# Tuning a nanobody against a Lentzea DUF4352 protein

The target is a DUF4352 domain-containing protein from Lentzea.

Target sequence: MGYSAEVTLNSVTTATKGGPPIDIKPESGTFVILEITYVGKKGKYPVNPMYWHLITPDGKDIDQIKGNAMLASPADDLEAGDVEAGKTLKGRVALDAKLDPGTKIVVTDVLDKPIGEWVL

Starting nanobody, numbered sequentially along the chain: EVQLQASGGGLVQPGGSLRLSCAASGILTGFIEMSWYRQAPGKQREVVATILSDGRTAYQDSVEGRFTISRDMAKNTVYLQMNSLKPEDTAVYFCNAFVKRVIYELYWGQGTQVTVSS

Predicted structure:
């Protein structure tokens, strides 16, 4: 396809509640907060918070559908859309999961193919 | 509450064609993307084709050139035209829709069986 981008996981932090106004609590006890940067290289690159996954050390795949992650949308959350060539898009993704040693973060393309992986 | 209804599956000979439909029961305001998935017996579910809100499409390598995903906005329906079908395409096919209303929402349709055999 006629698009490409570079994707970076800048940091991973945790929170015990979501952002205002609701301050929802995670079902797992922890929101894992991903700080993400996309740099567009060619065309319009599809961006979607649902492409971001947390894989537990025992292999469980956690995305934004699980738990209260979708309700924890903080300010500056990553919105579905595109990053154009020459542009930079930054945002946050919250996942309702525990952050244990050996946890992996995986980002996929529109076909659910892994395009980036970070072992925490 | 939106419901997705997948249909159009059936039994077809190798080289044949089928057209799957995924009809939404309500308006998909905030539409972001819709995808077709398939799951063969004993295998993991996989994405076959995706269509984005602006009409861009993407296809799994094994079906590119044979399958075409399209959207009819007036009928609130997404189609998967499957040509040159092979026994390896035998699976239950599912559709989903990803939207943003107040929050992000993901809807799944019930599966429709596609069987390619002589």
């Amino acid at each position: 396809m006629g698009y490409s981008a570079e994707v970076t996981l800048n940091s991973v932090t945790t929170a015990t509640k979501g952002g205002p106004p609701i301050d929802i609590k995670p079902e797992s006890g922890t929101f894992v907060i991903l700080e993400i940067t996309y740099v567009g290289k060619k065309g319009k690159y599809p961006v979607n918070p649902m492409y971001w996954h947390l894989i537990t050390p025992d292999g469980k795949d956690i995305d934004q559908i699980k738990g209260n992650a979708m309700l924890a949308s903080p300010a500056d959350d990553l919105e579905a859309g595109d990053v154009e060539a020459g542009k930079t898009l930054k945002g946050r993704v919250a996942l309702d999961a525990k952050l244990d040693p050996g946890t992996k973060i995986v980002v996929t393309d529109v076909l659910d193919k892994p395009i980036g992986e970070w072992v925490l | 509450e939106v419901q997705l209804q997948a249909s159009g599956g059936g039994l077809v000979q190798p080289g044949g064609s089928l057209r799957l439909s995924c009809a939404a029961s309500g308006i998909l305001t905030g539409f972001i993307e819709m995808s077709w998935y398939r799951q063969a017996p004993g295998k993991q579910r996989e994405v076959v084709a995706t269509i984005l809100s602006d009409g861009r499409t993407a296809y799994q390598d094994s079906v590119e050139g044979r399958f075409t995903i399209s959207r009819d906005m007036a009928k609130n329906t997404v189609y998967l035209q499957m040509n040159s079908l092979k026994p390896e395409d035998t699976a239950v096919y599912f559709c989903n829709a990803f939207v943003k209303r107040v929050i992000y929402e993901l809807y799944w349709g019930q599966g429709t069986q596609v069987t390619v055999s002589s």

All structures and outcomes here are computed rather than measured, and real binding may differ.

## 1. Does F98L+Y104W retain less affinity than the starting nanobody?

Prediction: No, it retains about the same, so the starting design remains the parent sequence.

In CDR3, Y104 packs against target P49, M70 and A80 and hydrogen-bonds to the A80 backbone. The larger tryptophan gives up that bond but adds target N48 and M50, while L98 keeps M50 and lets go of N48. Salt bridges to target K44 and E79 also disappear, perhaps offsetting the extra packing.

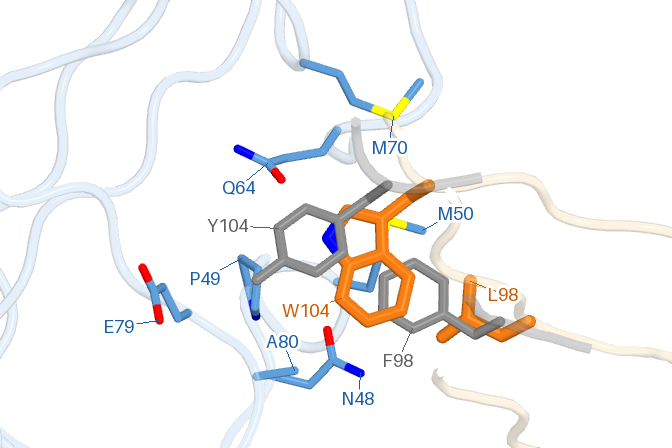
F98L and Y104W near target N48, M50 and M70, with old side chains gray, new ones orange and target residues blue. The close-ups each come from a single predicted structure, whose polar contacts are dashed; the text follows the consensus of the predictions, so the two can differ.

## 2. How does binding shift, if at all, with T50S+L52G?

Prediction: It shifts sharply downward.

In the parent's CDR2, T50 hydrogen-bonds to the backbone of target V110, and L52 rests on target P46. The candidate has no reliable pose. Serine drops a methyl group and glycine a whole side chain, which plausibly leaves this nonpolar patch underfilled.

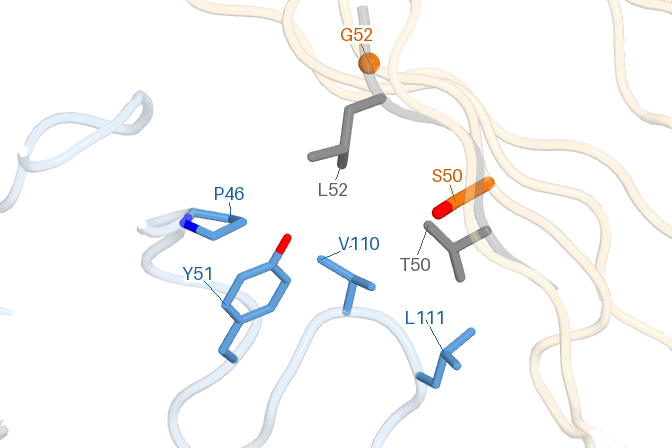
T50S and L52G beside target P46 and V110.

## 3. Is R56K+Y59W+Y104G likely to gain or lose affinity?

Prediction: It is likely to lose a great deal.

R56 in CDR2 normally forms a salt bridge with target D82 and a hydrogen bond to the target's K44 backbone, while Y59 only grazes target L111. No convincing complex emerges. Lysine may struggle to make both of arginine's bonds, and glycine removes the ring at 104.

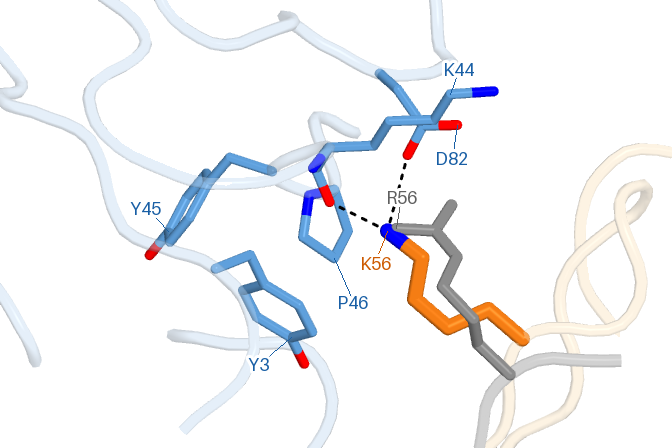
R56K near target K44 and D82.

## 4. Should F98H+Y104Q be avoided?

Prediction: Yes, binding drops.

H98 trades packing on target N48 and M50 for a hydrogen bond to N48. Q104 keeps target P49 and bonds to the target's L78 backbone, but leaves M70 and A80. The new polar contacts apparently cannot replace the lost cover over two methionines.

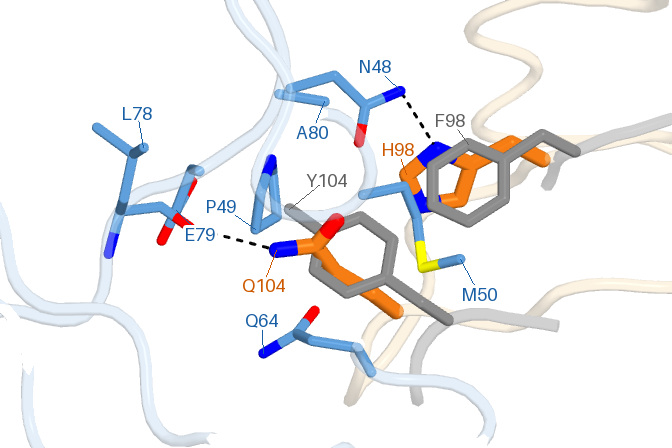
F98H and Y104Q around target N48, P49, M50 and L78.

## 5. Is L52I+Y104W+E105D likely to make the binder stickier?

Prediction: No, it is likely far less sticky.

The candidate finds no dependable pose. Y104W was tolerated in candidate 1, and E105 in CDR3 has no lasting target contact. One suspect is isoleucine, which branches closer to the backbone than L52 and may fit target P46 poorly.

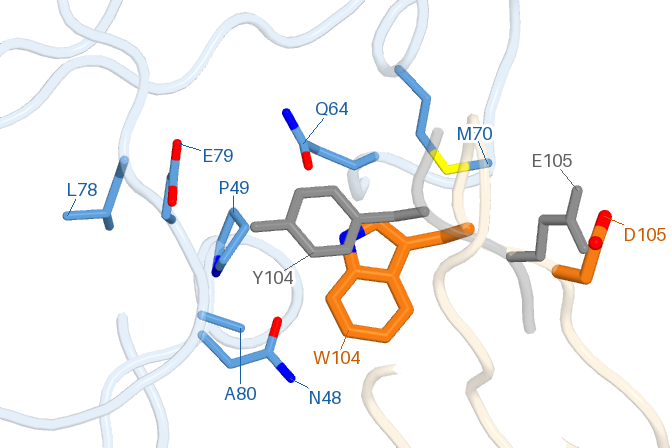
Y104W and E105D, with target P49, M70 and A80.

## 6. Should I expect I103L+Y104W+L106S to boost binding?

Prediction: Yes, a boost is likely, and this becomes the parent sequence.

All three mutations lie in CDR3. W104 again exchanges a backbone hydrogen bond for broad packing across target N48, P49, M50, M70 and A80. Position 103 moves from target L71 to its helical neighbor M70, and S106 largely withdraws from target I65.

Elsewhere, binder F31 replaces I32 against target A80, and binder L52 reaches target V110. Since tryptophan brought no net gain in candidate 1, its surroundings probably matter.

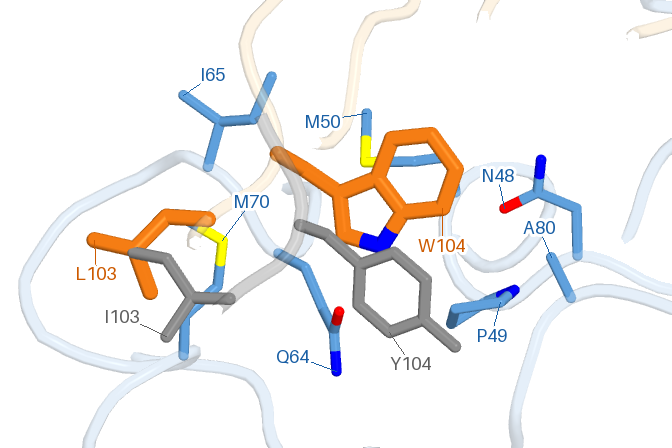
Y104W and I103L near target P49, M50 and M70.

## 7. Does E33M+S106K retain less affinity than the parent sequence?

Prediction: Yes, it retains far less.

E33 in CDR1 both packs against and hydrogen-bonds to target Y51. Methionine cannot match a carboxylate as a partner for that hydroxyl, and K106 puts a charge near the target's nonpolar I65. Either could explain why the pose becomes uncertain.

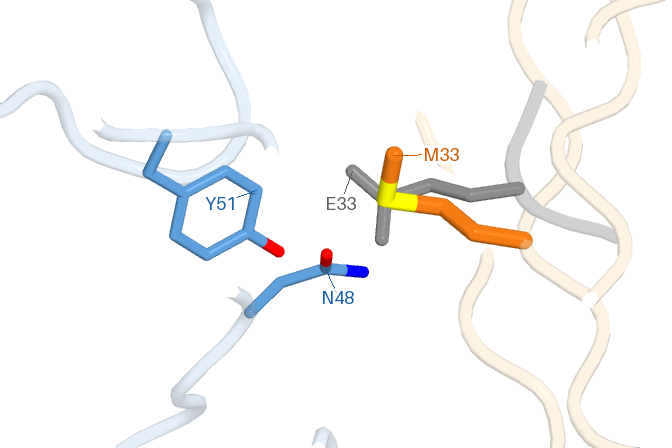
E33M beside target N48 and Y51.

## 8. How does binding shift, if at all, with F31E+R56P?

Prediction: It shifts steeply downward.

No trustworthy pose is found. Glutamate replaces the CDR1 ring covering target A80 with a charge. Proline cannot reproduce R56's bonds to target K44 and D82 and may distort CDR2, so both sides of the interface probably suffer.

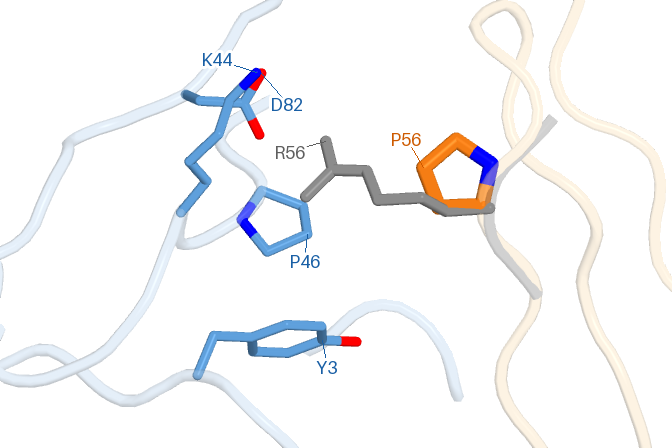
R56P laid onto the earlier design's pose, near target K44 and D82.

## 9. Is T29S+F98L likely to gain or lose affinity?

Prediction: It is likely to gain, and both mutations join the parent sequence.

Position 29 in CDR1 has no steady target contact before or after. L98 packs on target M50 just as F98 did, and binder A58 loses target M1. The contacts do not explain the gain, though a smaller residue at 98 may sit more comfortably alongside W104.

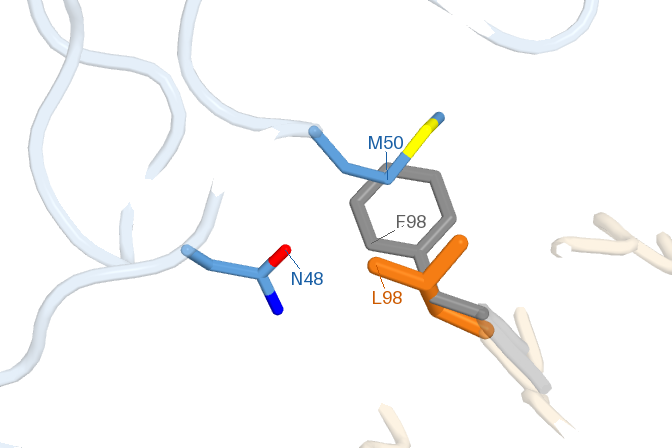
F98L beside target N48 and M50.

## 10. Should F31Y+L52F+L103K be avoided?

Prediction: Yes, binding drops heavily.

Y31 loses the contact F31 had with target A80. F52 still meets target P46 and V110, but binder T50 now packs on V110 without its backbone hydrogen bond. K103 stays on target M70, bringing a charge to a greasy neighbor. Several contacts survive, but the fit and chemistry seem poorer.

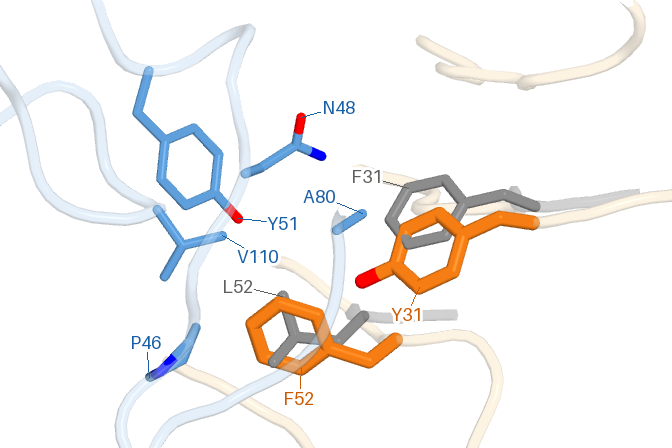
L52F and F31Y near target P46, A80 and V110.

## 11. Is E33Y+D54K+W104N likely to make the binder stickier?

Prediction: No, it is likely much less sticky.

D54 in CDR2 sits near the like-charged target D82, so lysine looks sensible in isolation. However, the candidate also replaces the glutamate bonded to target Y51 and shrinks W104, which by now reaches target I65 too. With no credible pose, any benefit from K54 stays hidden.

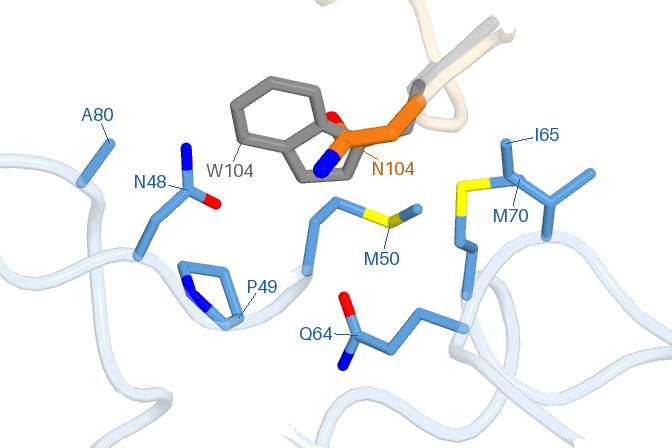
W104N laid onto the earlier design's pose, among target P49, M50, I65 and M70.

## 12. Should I expect E33Y+T50Y+L103M to boost binding?

Prediction: No, expect a large decline.

The complex cannot be placed with confidence. Methionine is a mild substitute for L103 against target M70. The two tyrosines are likelier culprits, since they put bulky rings where E33 and T50 bond to target Y51 and V110.

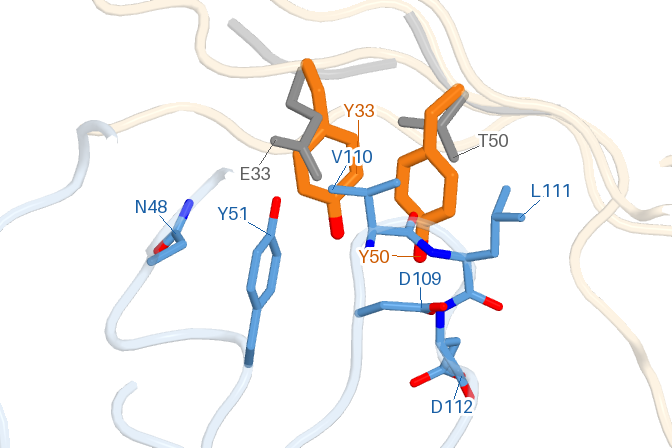
E33Y and T50Y laid onto the earlier design's pose, near target Y51 and V110.

## 13. Does L98F+W104Y+E105A retain less affinity than the parent sequence?

Prediction: Yes, it retains less.

F98 adds target N48 to its M50 contact, and position 105 still just brushes target I65. Y104 hydrogen-bonds to target E79 and the A80 backbone but gives up N48, M50 and I65. Even with binder K100 regaining its salt bridge to target E79, the polar gains seem worth less than tryptophan's coverage.

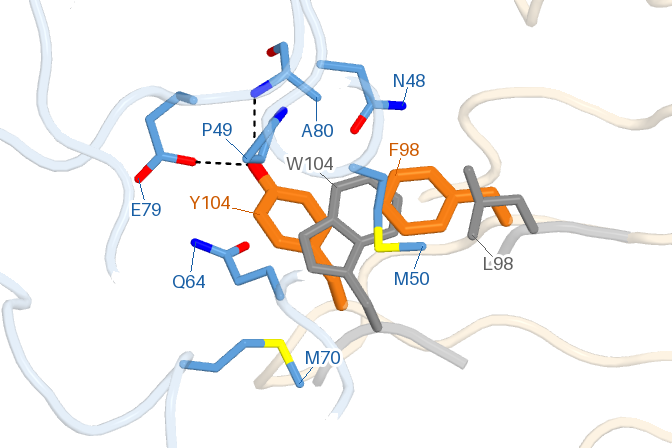
W104Y and L98F around target N48, M50, E79 and A80.

## 14. How does binding shift, if at all, with I32V+Y59H?

Prediction: It shifts upward, and the pair is carried into the parent sequence.

V32 in CDR1, like the isoleucine before it, makes no steady target contact. H59 in CDR2 skims target L111 as tyrosine did. The new packing appears elsewhere, between framework V47 and target D112 and between binder T50 and target V110. The smaller side chains may let the nanobody settle closer to this target loop.

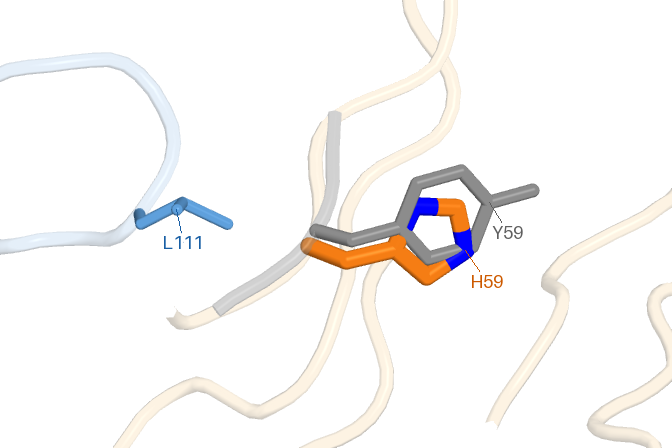
Y59H beside target L111.

## 15. Is T50K+A58G likely to gain or lose affinity?

Prediction: It is likely to lose affinity.

K50 preserves both the packing and the backbone hydrogen bond at target V110, so that bond does not require threonine. In CDR2, G58 lacks the methyl that rested on target L111, and binder E33 stops packing on target Y51. These losses, or the added charge, could account for the decline.

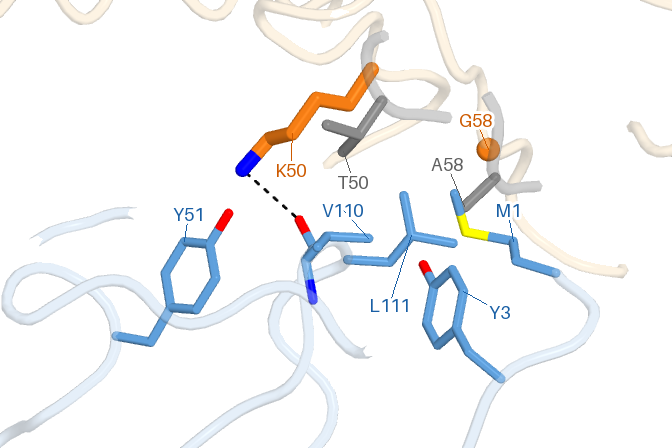
T50K and A58G near target Y51, V110 and L111.

## 16. Should T50L+W104M+E105W be avoided?

Prediction: Yes, binding falls a long way.

No well-defined pose remains. L50 has no side-chain donor for the target's V110 backbone, and M104 lacks tryptophan's broad, flat face. A tryptophan at 105, which previously only grazed target I65, apparently cannot compensate.

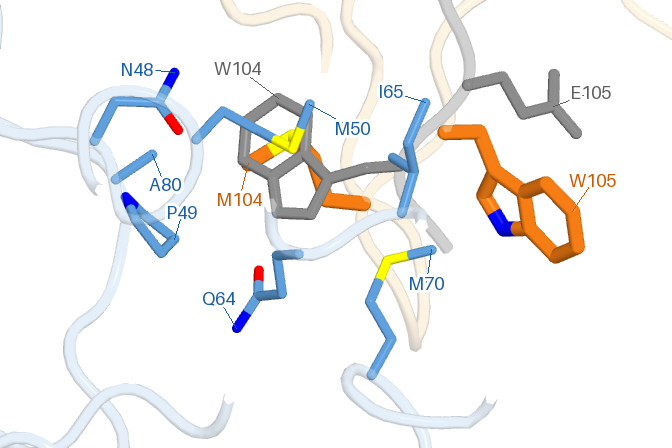
W104M and E105W, with target M50, I65 and M70.

## 17. Is T50D+L52Y+L103T likely to make the binder stickier?

Prediction: No, it is likely far less sticky.

The binding pose is again unresolved. Aspartate normally cannot donate a hydrogen bond to the target's V110 backbone. Tyrosine may crowd the space L52 fills between target P46 and V110, and threonine offers target M70 less nonpolar surface than L103.

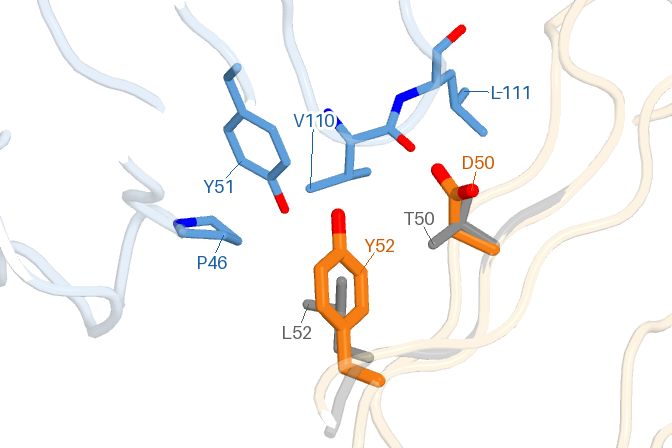
L52Y and T50D laid onto the earlier design's pose, near target P46 and V110.

## 18. Should I expect F31L+L52Y to boost binding?

Prediction: No, expect a severe decline.

Leucine replaces the ring on target A80, tyrosine enlarges the side chain against target P46 and V110, and no reliable pose results. Glycine, isoleucine, phenylalanine and tyrosine at 52 have all appeared in much weaker predictions. That suggests a close fit for leucine, although each came with other mutations.

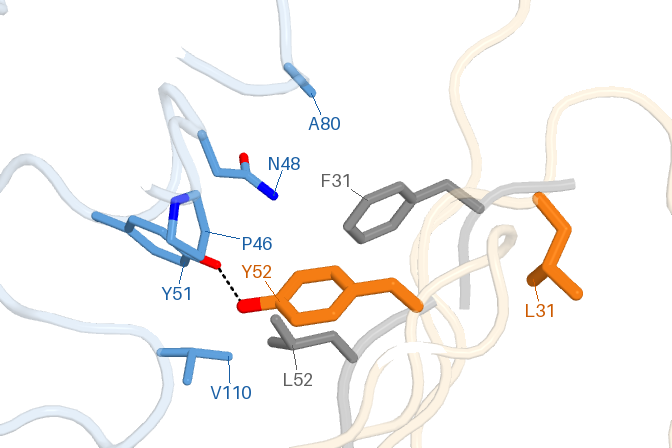
L52Y and F31L around target P46, A80 and V110.

## 19. Does L98F+W104Y retain less affinity than the parent sequence?

Prediction: Yes, it retains far less.

Position 98 stays on target M50. Y104 bonds to target E79 and the A80 backbone but abandons N48, M50 and I65, and binder F31 loses target A80. Salt bridges return to target K44 and E79 without rescuing the result. As in candidate 13, the wider packing of L98 and W104 together seems to matter more.

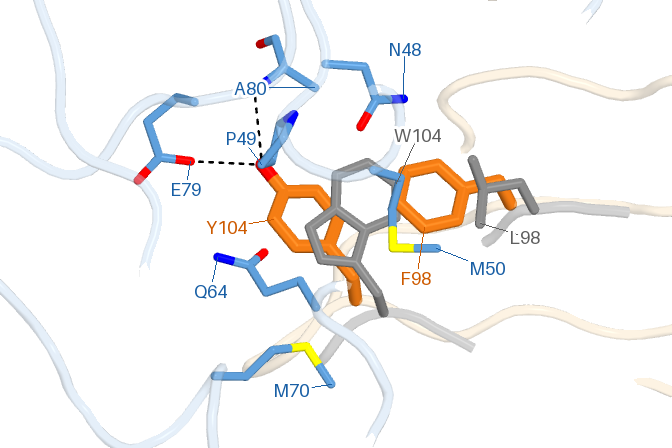
W104Y and L98F near target M50, M70, E79 and A80.

## What this target wants from a binder

The best design is candidate 14, which carries T29S+I32V+Y59H+F98L+I103L+Y104W+L106S. It has a confidently modelled interface and is predicted to bind far better than the starting nanobody.

Final sequence: EVQLQASGGGLVQPGGSLRLSCAASGILSGFVEMSWYRQAPGKQREVVATILSDGRTAHQDSVEGRFTISRDMAKNTVYLQMNSLKPEDTAVYFCNALVKRVLWESYWGQGTQVTVSS

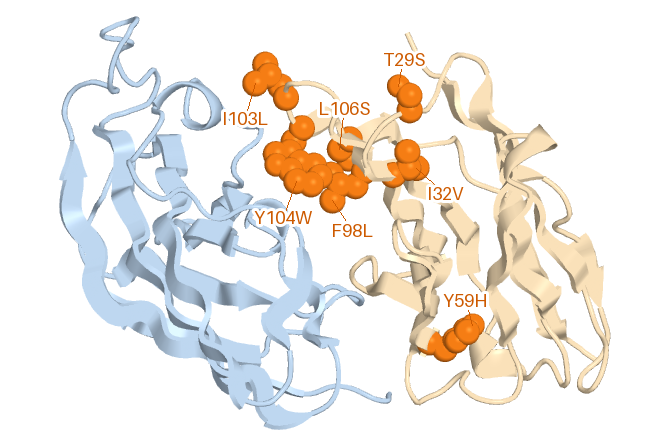
The final complex, with the target pale blue, the binder pale orange and side chains that differ from the start as orange spheres.

Every candidate changed several residues, so preferences at single positions are inferences. In CDR3, the predictions favor broad nonpolar cover: tryptophan at 104 across target N48, P49, M50, I65, M70 and A80, flanked by leucine at 98 on M50 and leucine at 103 on M70. In CDR1, they favor phenylalanine at 31 against target A80 and glutamate at 33 bonded to target Y51.

In CDR2, they favor a compact hydrogen-bond donor at 50 for the target's V110 backbone, leucine at 52 between target P46 and V110, and arginine at 56 for target D82 and the K44 backbone. Small nonpolar side chains, A58 and framework V47, suit target L111.

The predictions argue against shrinking 104, reshaping 52, replacing E33 or R56, and putting bulk or charge at 50. They also argue against trading broad packing for extra hydrogen bonds or salt bridges.